Student: What surface does the binder cover on this target, a MoaD/ThiS family protein from a Nitrospirota bacterium?
Target: MSVIVLIPAVFQNITGYKEKIECSSGSILDIINQLEGAFPGISEKLVEHGNIKKFINIYINDKDIRFLSRQNTVAKDGDIIMIIPAVSEG
Starting minibinder: QEEEEEEEAAAEEEDEDEDDEDDKEIRAIFRIFDAVLAQLPPDNIDEYRAIYRFFVDFGTSNVKSPKRKRAIKRRLKRLYDEHVRAALAQ

Co-folded model of the target and the binder:
């Protein structure tokens, strides 16, 4: 069972310039751990002390996980996850 | 006028060979973009522009066809203009 993670350009140097990565379904934190196992260094861009960094927004399909269970939100088979780094300096 | 003729001709020539895999991801990007803009307060127009630039870069960075890049940019611009117009009309 799998989900697709869409990787923003700012992190693609870590993923070998792959824009999408297939992961096993699970919580957002589980998925980030899968990404770290395949691409060392990526979780340091996304997570701080077990929490999603406040400058990182994550969507499961068209829903913001901040209004769900945050990093504990479970992504199901067929979900598309998009990682959006904060675009504002203001 | 020229944009319509160019886009129409390119779409007819390219649409004959379409496969759905890339289209699913592009449609997801459009839905996420629309959802992100819908959440913005109407008095923060600068953030609308910043998000537009992020999604243009993200949605076209791994697109090979110049015709598809232009089509993606046009669709994102159309969504952007609709949201900005609605925000300014309040």
């Amino acid at each position: 069972m799998s989900v697709i993670v869409l990787i923003p350009a700012v992190f693609q140097n870590i993923t070998g310039y792959k824009e999408k990565i297939e992961c096993s379904s699970g919580s957002i934190l589980d998925i980030i751990n899968q990404l770290e196992g395949a691409f060392p260094g990526i979780s340091e861009k996304l997570v701080e002390h077990g929490n999603i960094k406040k400058f990182i927004n994550i969507y499961i399909n068209d829903k913001d996980i901040r209004f769900l269970s945050r990093q504990n939100t479970v992504a199901k088979d067929g979900d598309i996850i998009m990682i959006i780094p904060a675009v504002s300096e203001g | 006028q020229e944009e319509e003729e160019e886009e129409e001709a390119a779409a007819e020539e390219e649409d004959e060979d379409e496969d759905d895999e890339d289209d699913k991801e592009i449609r997801a990007i459009f839905r996420i973009f629309d959802a992100v803009l819908a959440q913005l307060p109407p008095d923060n127009i600068d953030e609308y522009r910043a998000i537009y630039r992020f999604f243009v870069d993200f949605g076209t960075s791994n697109v090979k066809s110049p015709k598809r890049k232009r089509a993606i940019k046009r669709r994102l611009k159309r969504l952007y203009d609709e949201h900005v117009r609605a925000a300014l009309a309040q």

Tutor: Its second and third helices lie across the target's strands and neighboring loops. The target offers a largely nonpolar patch, including L6, P8, Y59, I80, M82, I84 and V87, with charged E19 and K20 at the edge. The structures and every effect on binding described here are computational predictions, not experimental measurements. Each round alters the best design so far, the parent.

Student: The first round combines R31E, A35L and N62A. The binder's R31 and A35 graze the target's D62, and its N62 hydrogen-bonds to the target's E19. What happens?

Tutor: The variant ranks worse and has no reliable pose. Losing the hydrogen bond or placing an acid near D62 could be responsible, but the substitutions can't be separated.

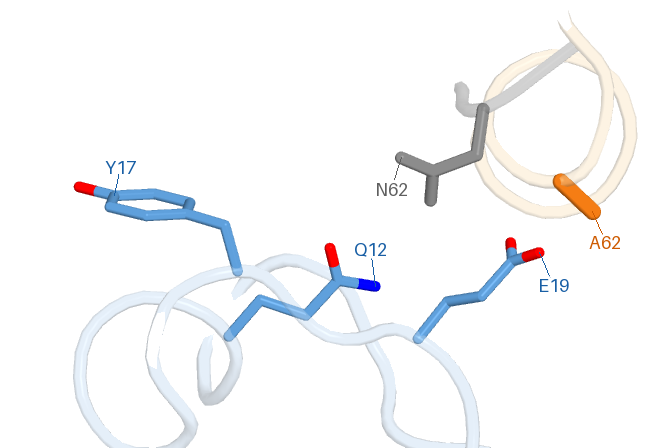
N62A near the target's Q12, Y17 and E19, with the variant laid onto the parent's pose, the old side chain gray, the new one orange and target residues blue. Throughout, dashed lines are the polar contacts of just the one model drawn; a bond that most other predictions lack is treated as absent in the text.

Student: And F58E? The phenylalanine rests against the target's L6, I7, P8 and M82.

Tutor: Predicted affinity rises, so this becomes the parent. The glutamate keeps P8 and M82 while giving up L6 and I7. Those contacts don't explain the gain, though the site may be exposed enough to suit a polar side chain.

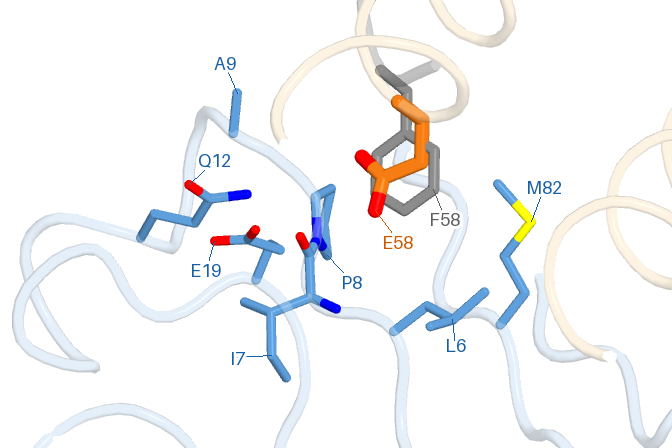
F58E beside the target's L6, P8, A9 and M82.

Student: Next is I32V, where the isoleucine sits against the target's Y59, N61 and M82.

Tutor: It is predicted to weaken binding sharply, and no dependable pose emerges. Valine is one carbon shorter, and this parent may need that extra reach in the middle of the patch.

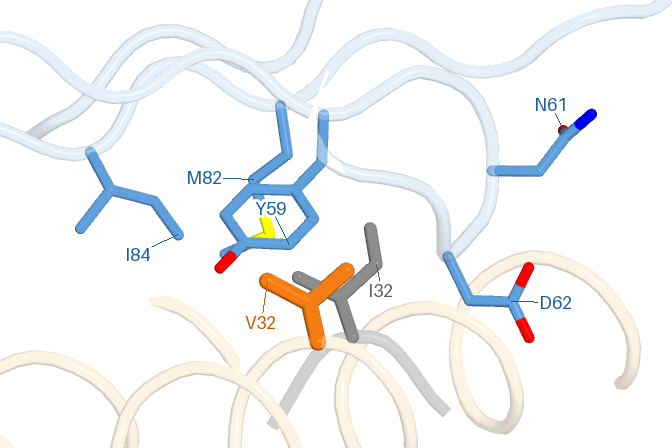
I32V with the target's Y59, N61 and M82.

Student: Suppose I32V comes with E25I and E47L. The binder's E25 touches the target's I80 and forms a salt bridge with K20, while E47 brushes V87.

Tutor: That ranks worse, again with an uncertain pose. I32V is a suspect, given the previous round, and we learn little about either companion.

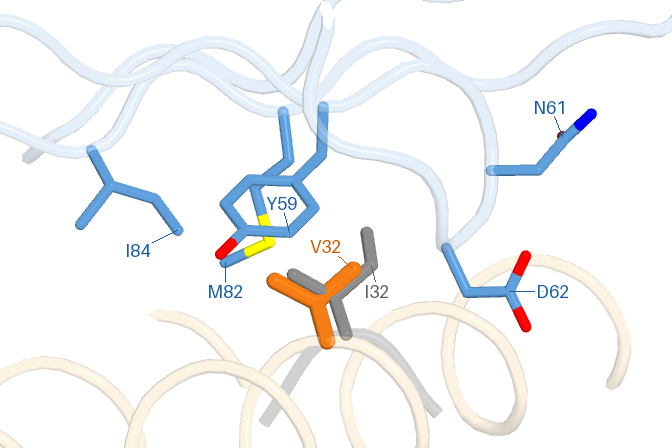
I32V, from the combined variant, near the target's Y59, N61 and M82.

Student: What about E47F alone, at that marginal contact with V87?

Tutor: Predicted affinity falls steeply, and the binder can't be placed with confidence. So slight an original contact doesn't account for a loss that large.

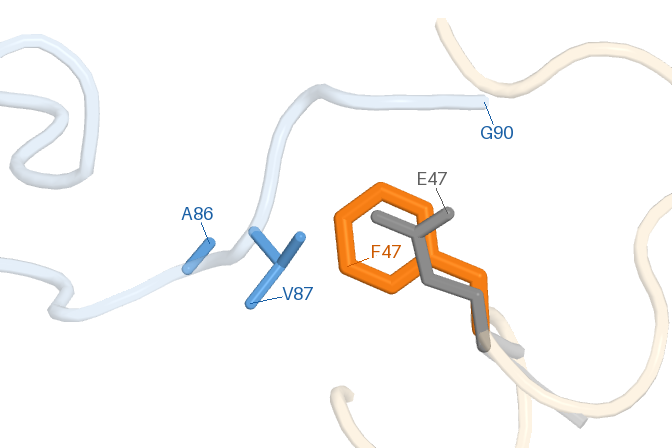
E47F near the target's A86, V87 and G90, with the variant laid onto the parent's pose.

Student: F54I changes a ring that lies against the target's P8, M82, I84 and P85. How does it fare?

Tutor: It ranks far worse, without a trustworthy pose. Isoleucine is also hydrophobic, but a short, branched side chain probably can't span that surface as a flat ring does.

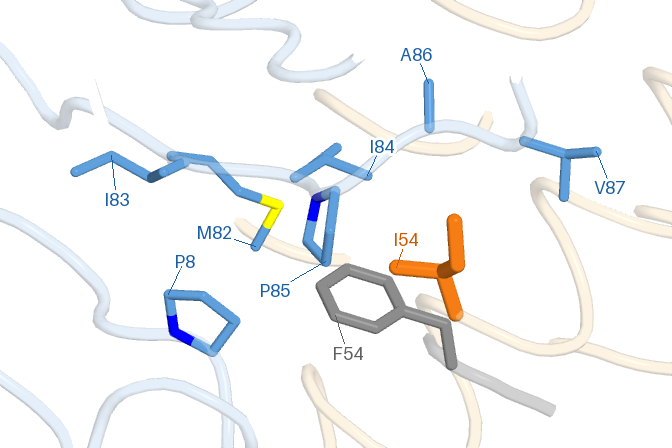
F54I among the target's P8, M82, I84 and P85.

Student: Now E25F, F54W and E58I together. E25 pairs with the target's K20, F54 covers the same surface, and E58 touches P8 and M82.

Tutor: The combination is predicted to impair binding. F25 meets the target's L6, K20 and I80, and W54 meets I7, P8, M82, I83 and I84, but I58 makes only glancing contacts. The binder also loses its D22 salt bridge to K20, its I29 contact with L6 and its N62 contact with E19. The added bulk may disturb the fit, though no single substitution can be blamed.

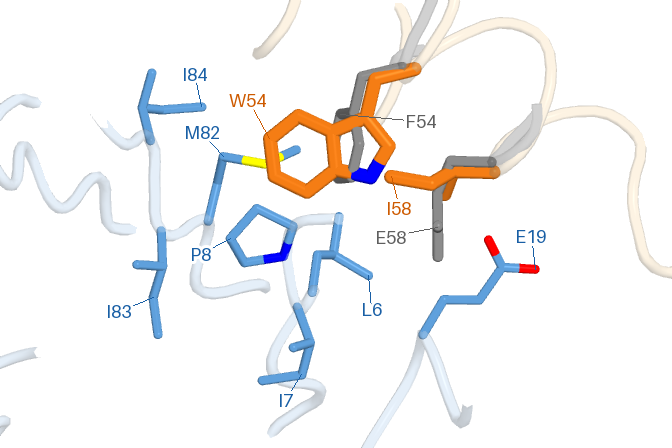
F54W and E58I near the target's L6, P8, M82 and I84, with the parent laid onto the new pose.

Student: Then come K24R, I29R and V36Y. K24 skims the target's I80, I29 touches L6, and V36 touches Y59.

Tutor: Together they are predicted to strengthen binding, and all are carried forward. Y36 hydrogen-bonds to the target's N57 and lies against Y59 and I84. R29 keeps L6 and adds a salt bridge to E19, while R24 lightly meets G78 and I80. The binder's E25 trades I80 for L6 and ends up close to E19, a like charge. The new polar pairings plausibly help, but the credit belongs to the set.

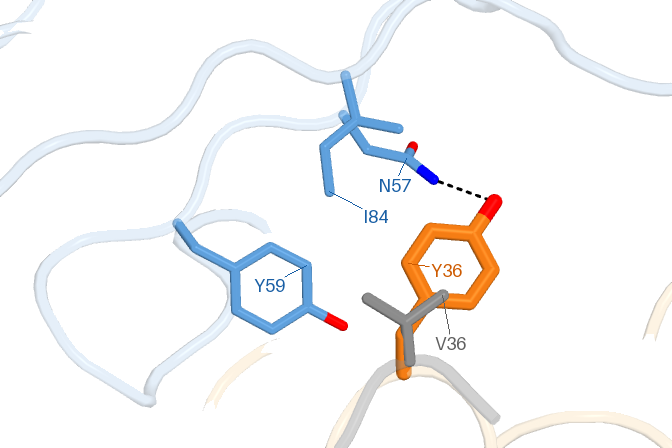
V36Y with the target's N57, Y59 and I84.

Student: What does Y36M do to that tyrosine's hold on N57, Y59 and I84?

Tutor: Predicted affinity falls and the pose shifts. M36 touches the target's Y59, D62 and M82, and the bond to N57 is gone. The binder's A35 and Q39 gain contacts with D62, but R29 approaches the like-charged K20, D22 loses its salt bridge and I32 leaves Y59. Tyrosine's ring and hydroxyl seem to help fix the helix in place.

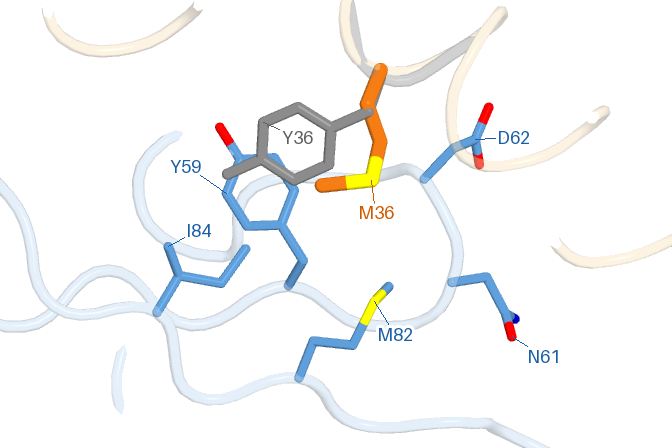
Y36M near the target's Y59, D62, M82 and I84, with the parent laid onto the new pose.

Student: And R31Y? The arginine only just reaches the target's D62.

Tutor: It is predicted to weaken binding greatly, leaving no credible pose. A positive charge near that aspartate may matter more than the light contact suggests. That would fit the first round too, although R31E wasn't alone there.

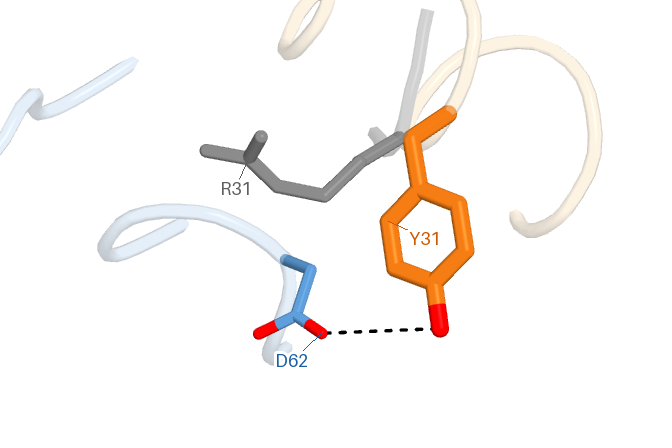
R31Y beside the target's D62.

Student: Next is E25I by itself. The glutamate touches the target's L6, forms a salt bridge with K20 and sits near E19.

Tutor: This ranks better and is kept. I25 rests on L6, K20 and I80, while the binder's R29 comes off L6. Nonpolar packing and relief from the repulsion with E19 apparently outweigh the lost salt bridge. The earlier combination containing E25I gave no sign of this benefit.

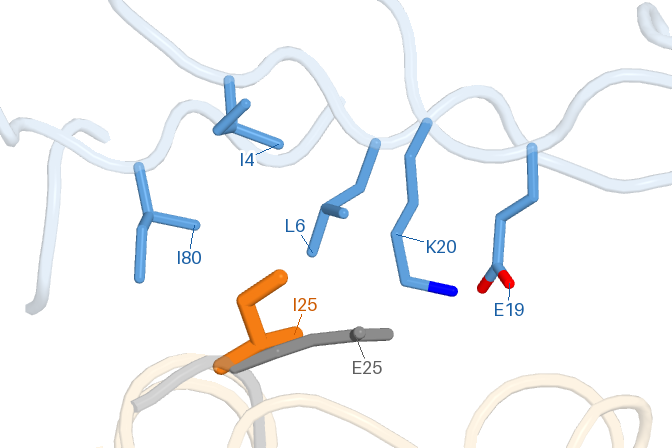
E25I among the target's L6, E19, K20 and I80.

Student: What does I32V do in this parent? The isoleucine still contacts Y59, N61 and M82.

Tutor: Predicted affinity is essentially unchanged, so I32 stays. Valine holds on to the target's Y59 and M82 but loses N61. The substitution that was so costly before is now tolerated, perhaps because the interface has more support elsewhere.

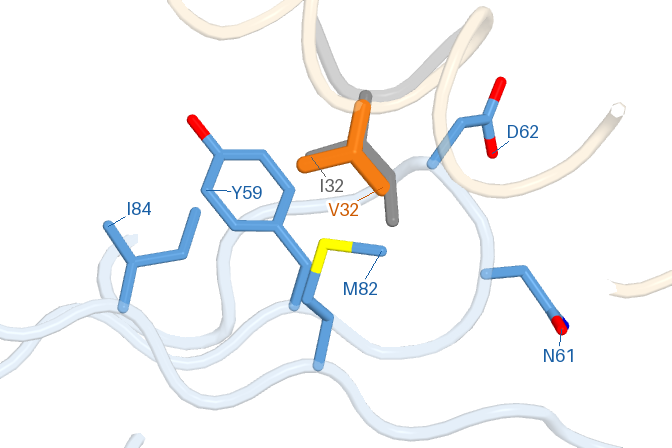
I32V in the later parent, with the target's Y59, N61 and M82.

Student: And E47L alone? The glutamate now has no persistent contact with the target.

Tutor: It ranks about the same and isn't adopted. L47 grazes the target's V87 and E89, and the binder's Q39 picks up F67. These peripheral contacts seem to add little.

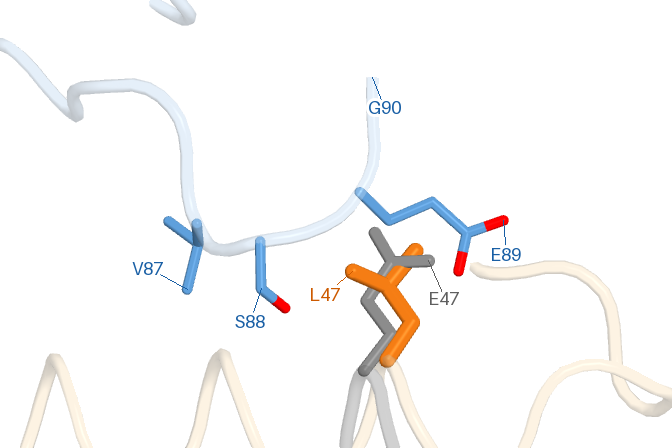
E47L near the target's V87, S88 and E89.

Student: Take R29H, I32H and F54V. R29 pairs with the target's E19, I32 sits on Y59, N61 and M82, and F54 covers P8, I84, P85 and V87.

Tutor: They are predicted to impair binding severely, and the pose is unresolved. Histidine is usually uncharged, so it replaces R29 poorly, and it is polar for position 32. Valine removes the ring at 54. Any of these could contribute.

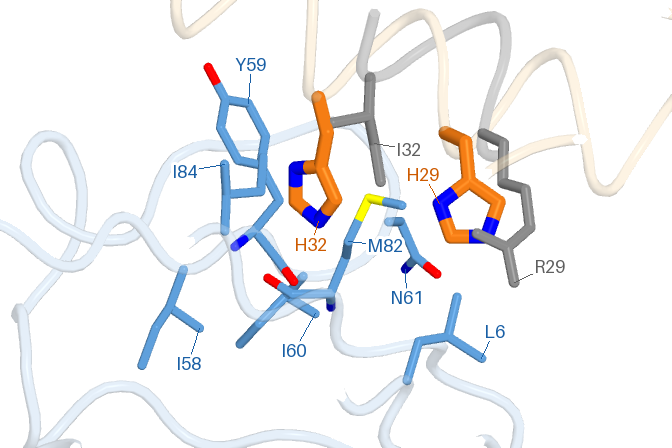
I32H and R29H near the target's L6, Y59, N61 and M82, with the variant laid onto the parent's pose.

Student: How about A28V? The alanine touches the target's I80.

Tutor: It is predicted to improve binding and joins the parent. Valine keeps I80 and also reaches the target's N61, probably filling space that alanine left empty.

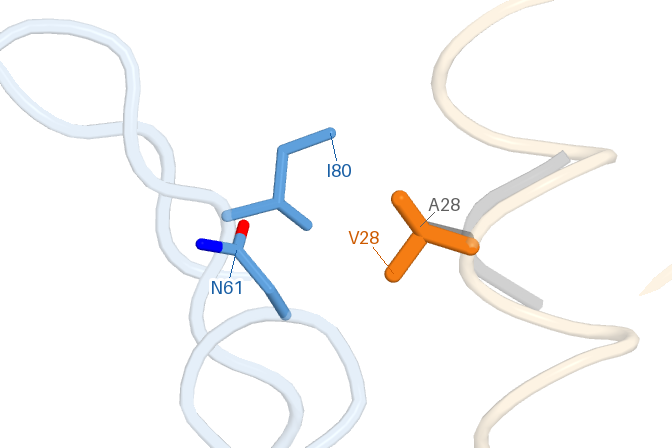
A28V with the target's N61 and I80.

Student: Now E21L with E47L. E21 brushes the target's I4 and K20, and E47 brushes S88.

Tutor: Predicted affinity rises, and both are retained. L21 settles against the target's I4, while L47 makes no lasting contact. Since E47L alone was neutral in an earlier parent, the added nonpolar contact at 21 is the likelier cause, though E21L is never tried alone.

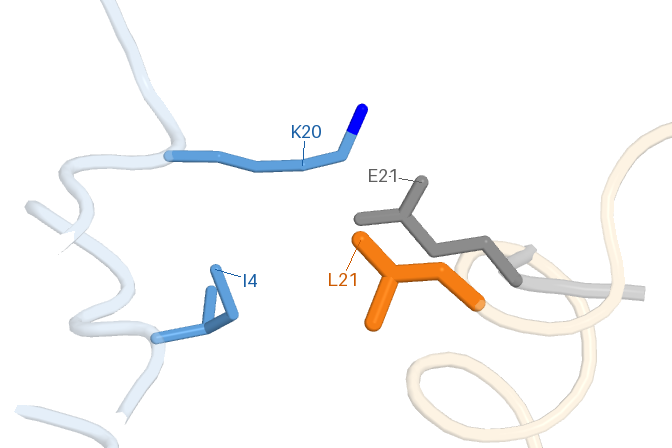
E21L beside the target's I4 and K20.

Student: Which design comes out best overall?

Tutor: That last variant, which carries E21L, K24R, E25I, A28V, I29R, V36Y, E47L and F58E. It ranks far better than the start, and its interface is predicted with confidence.
Final design: QEEEEEEEAAAEEEDEDEDDLDDRIIRVRFRIFDAYLAQLPPDNIDLYRAIYRFFVDEGTSNVKSPKRKRAIKRRLKRLYDEHVRAALAQ

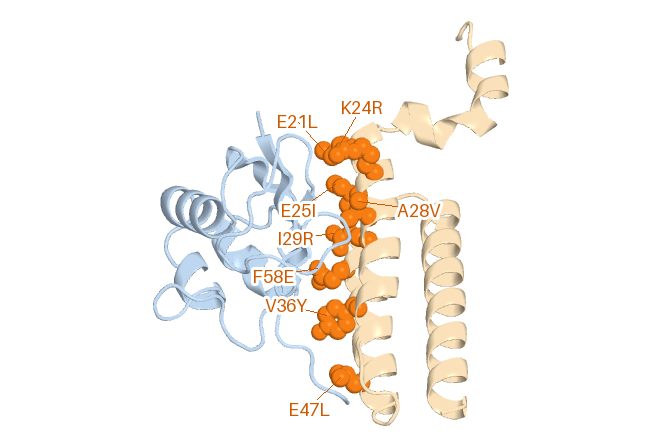
The whole final complex, with the target pale blue, the binder pale orange and side chains that differ from the start as orange spheres.

Student: So what does this target want from a binder?

Tutor: The predictions favor a row of aliphatic side chains along the second helix: leucine at 21 on the target's I4, isoleucine at 25 on L6 and K20, valine at 28 on N61 and I80, and isoleucine at 32 on Y59 and M82. Tyrosine at 36 adds both packing and a hydrogen bond to N57. On the third helix they favor phenylalanine at 54, over P8, I84, P85 and V87. The binder's I51 and F55 also cover this end of the patch, but are never varied.

Around that core, the best model has polar partners: the binder's D22 with the target's K20, R29 and N62 with E19, R31 with D62, and Q39 with Y59, D64 and R66. Its R24 and E58 hydrogen-bond to the target's backbone at G78 and A9.

The predictions argue against a smaller, branched residue at 54, methionine at 36, tyrosine at 31, phenylalanine at 47, and an acid at 25 close to the target's E19. Shortening the side chain at 32 is risky, and seems tolerable only when the rest of the interface is well supported.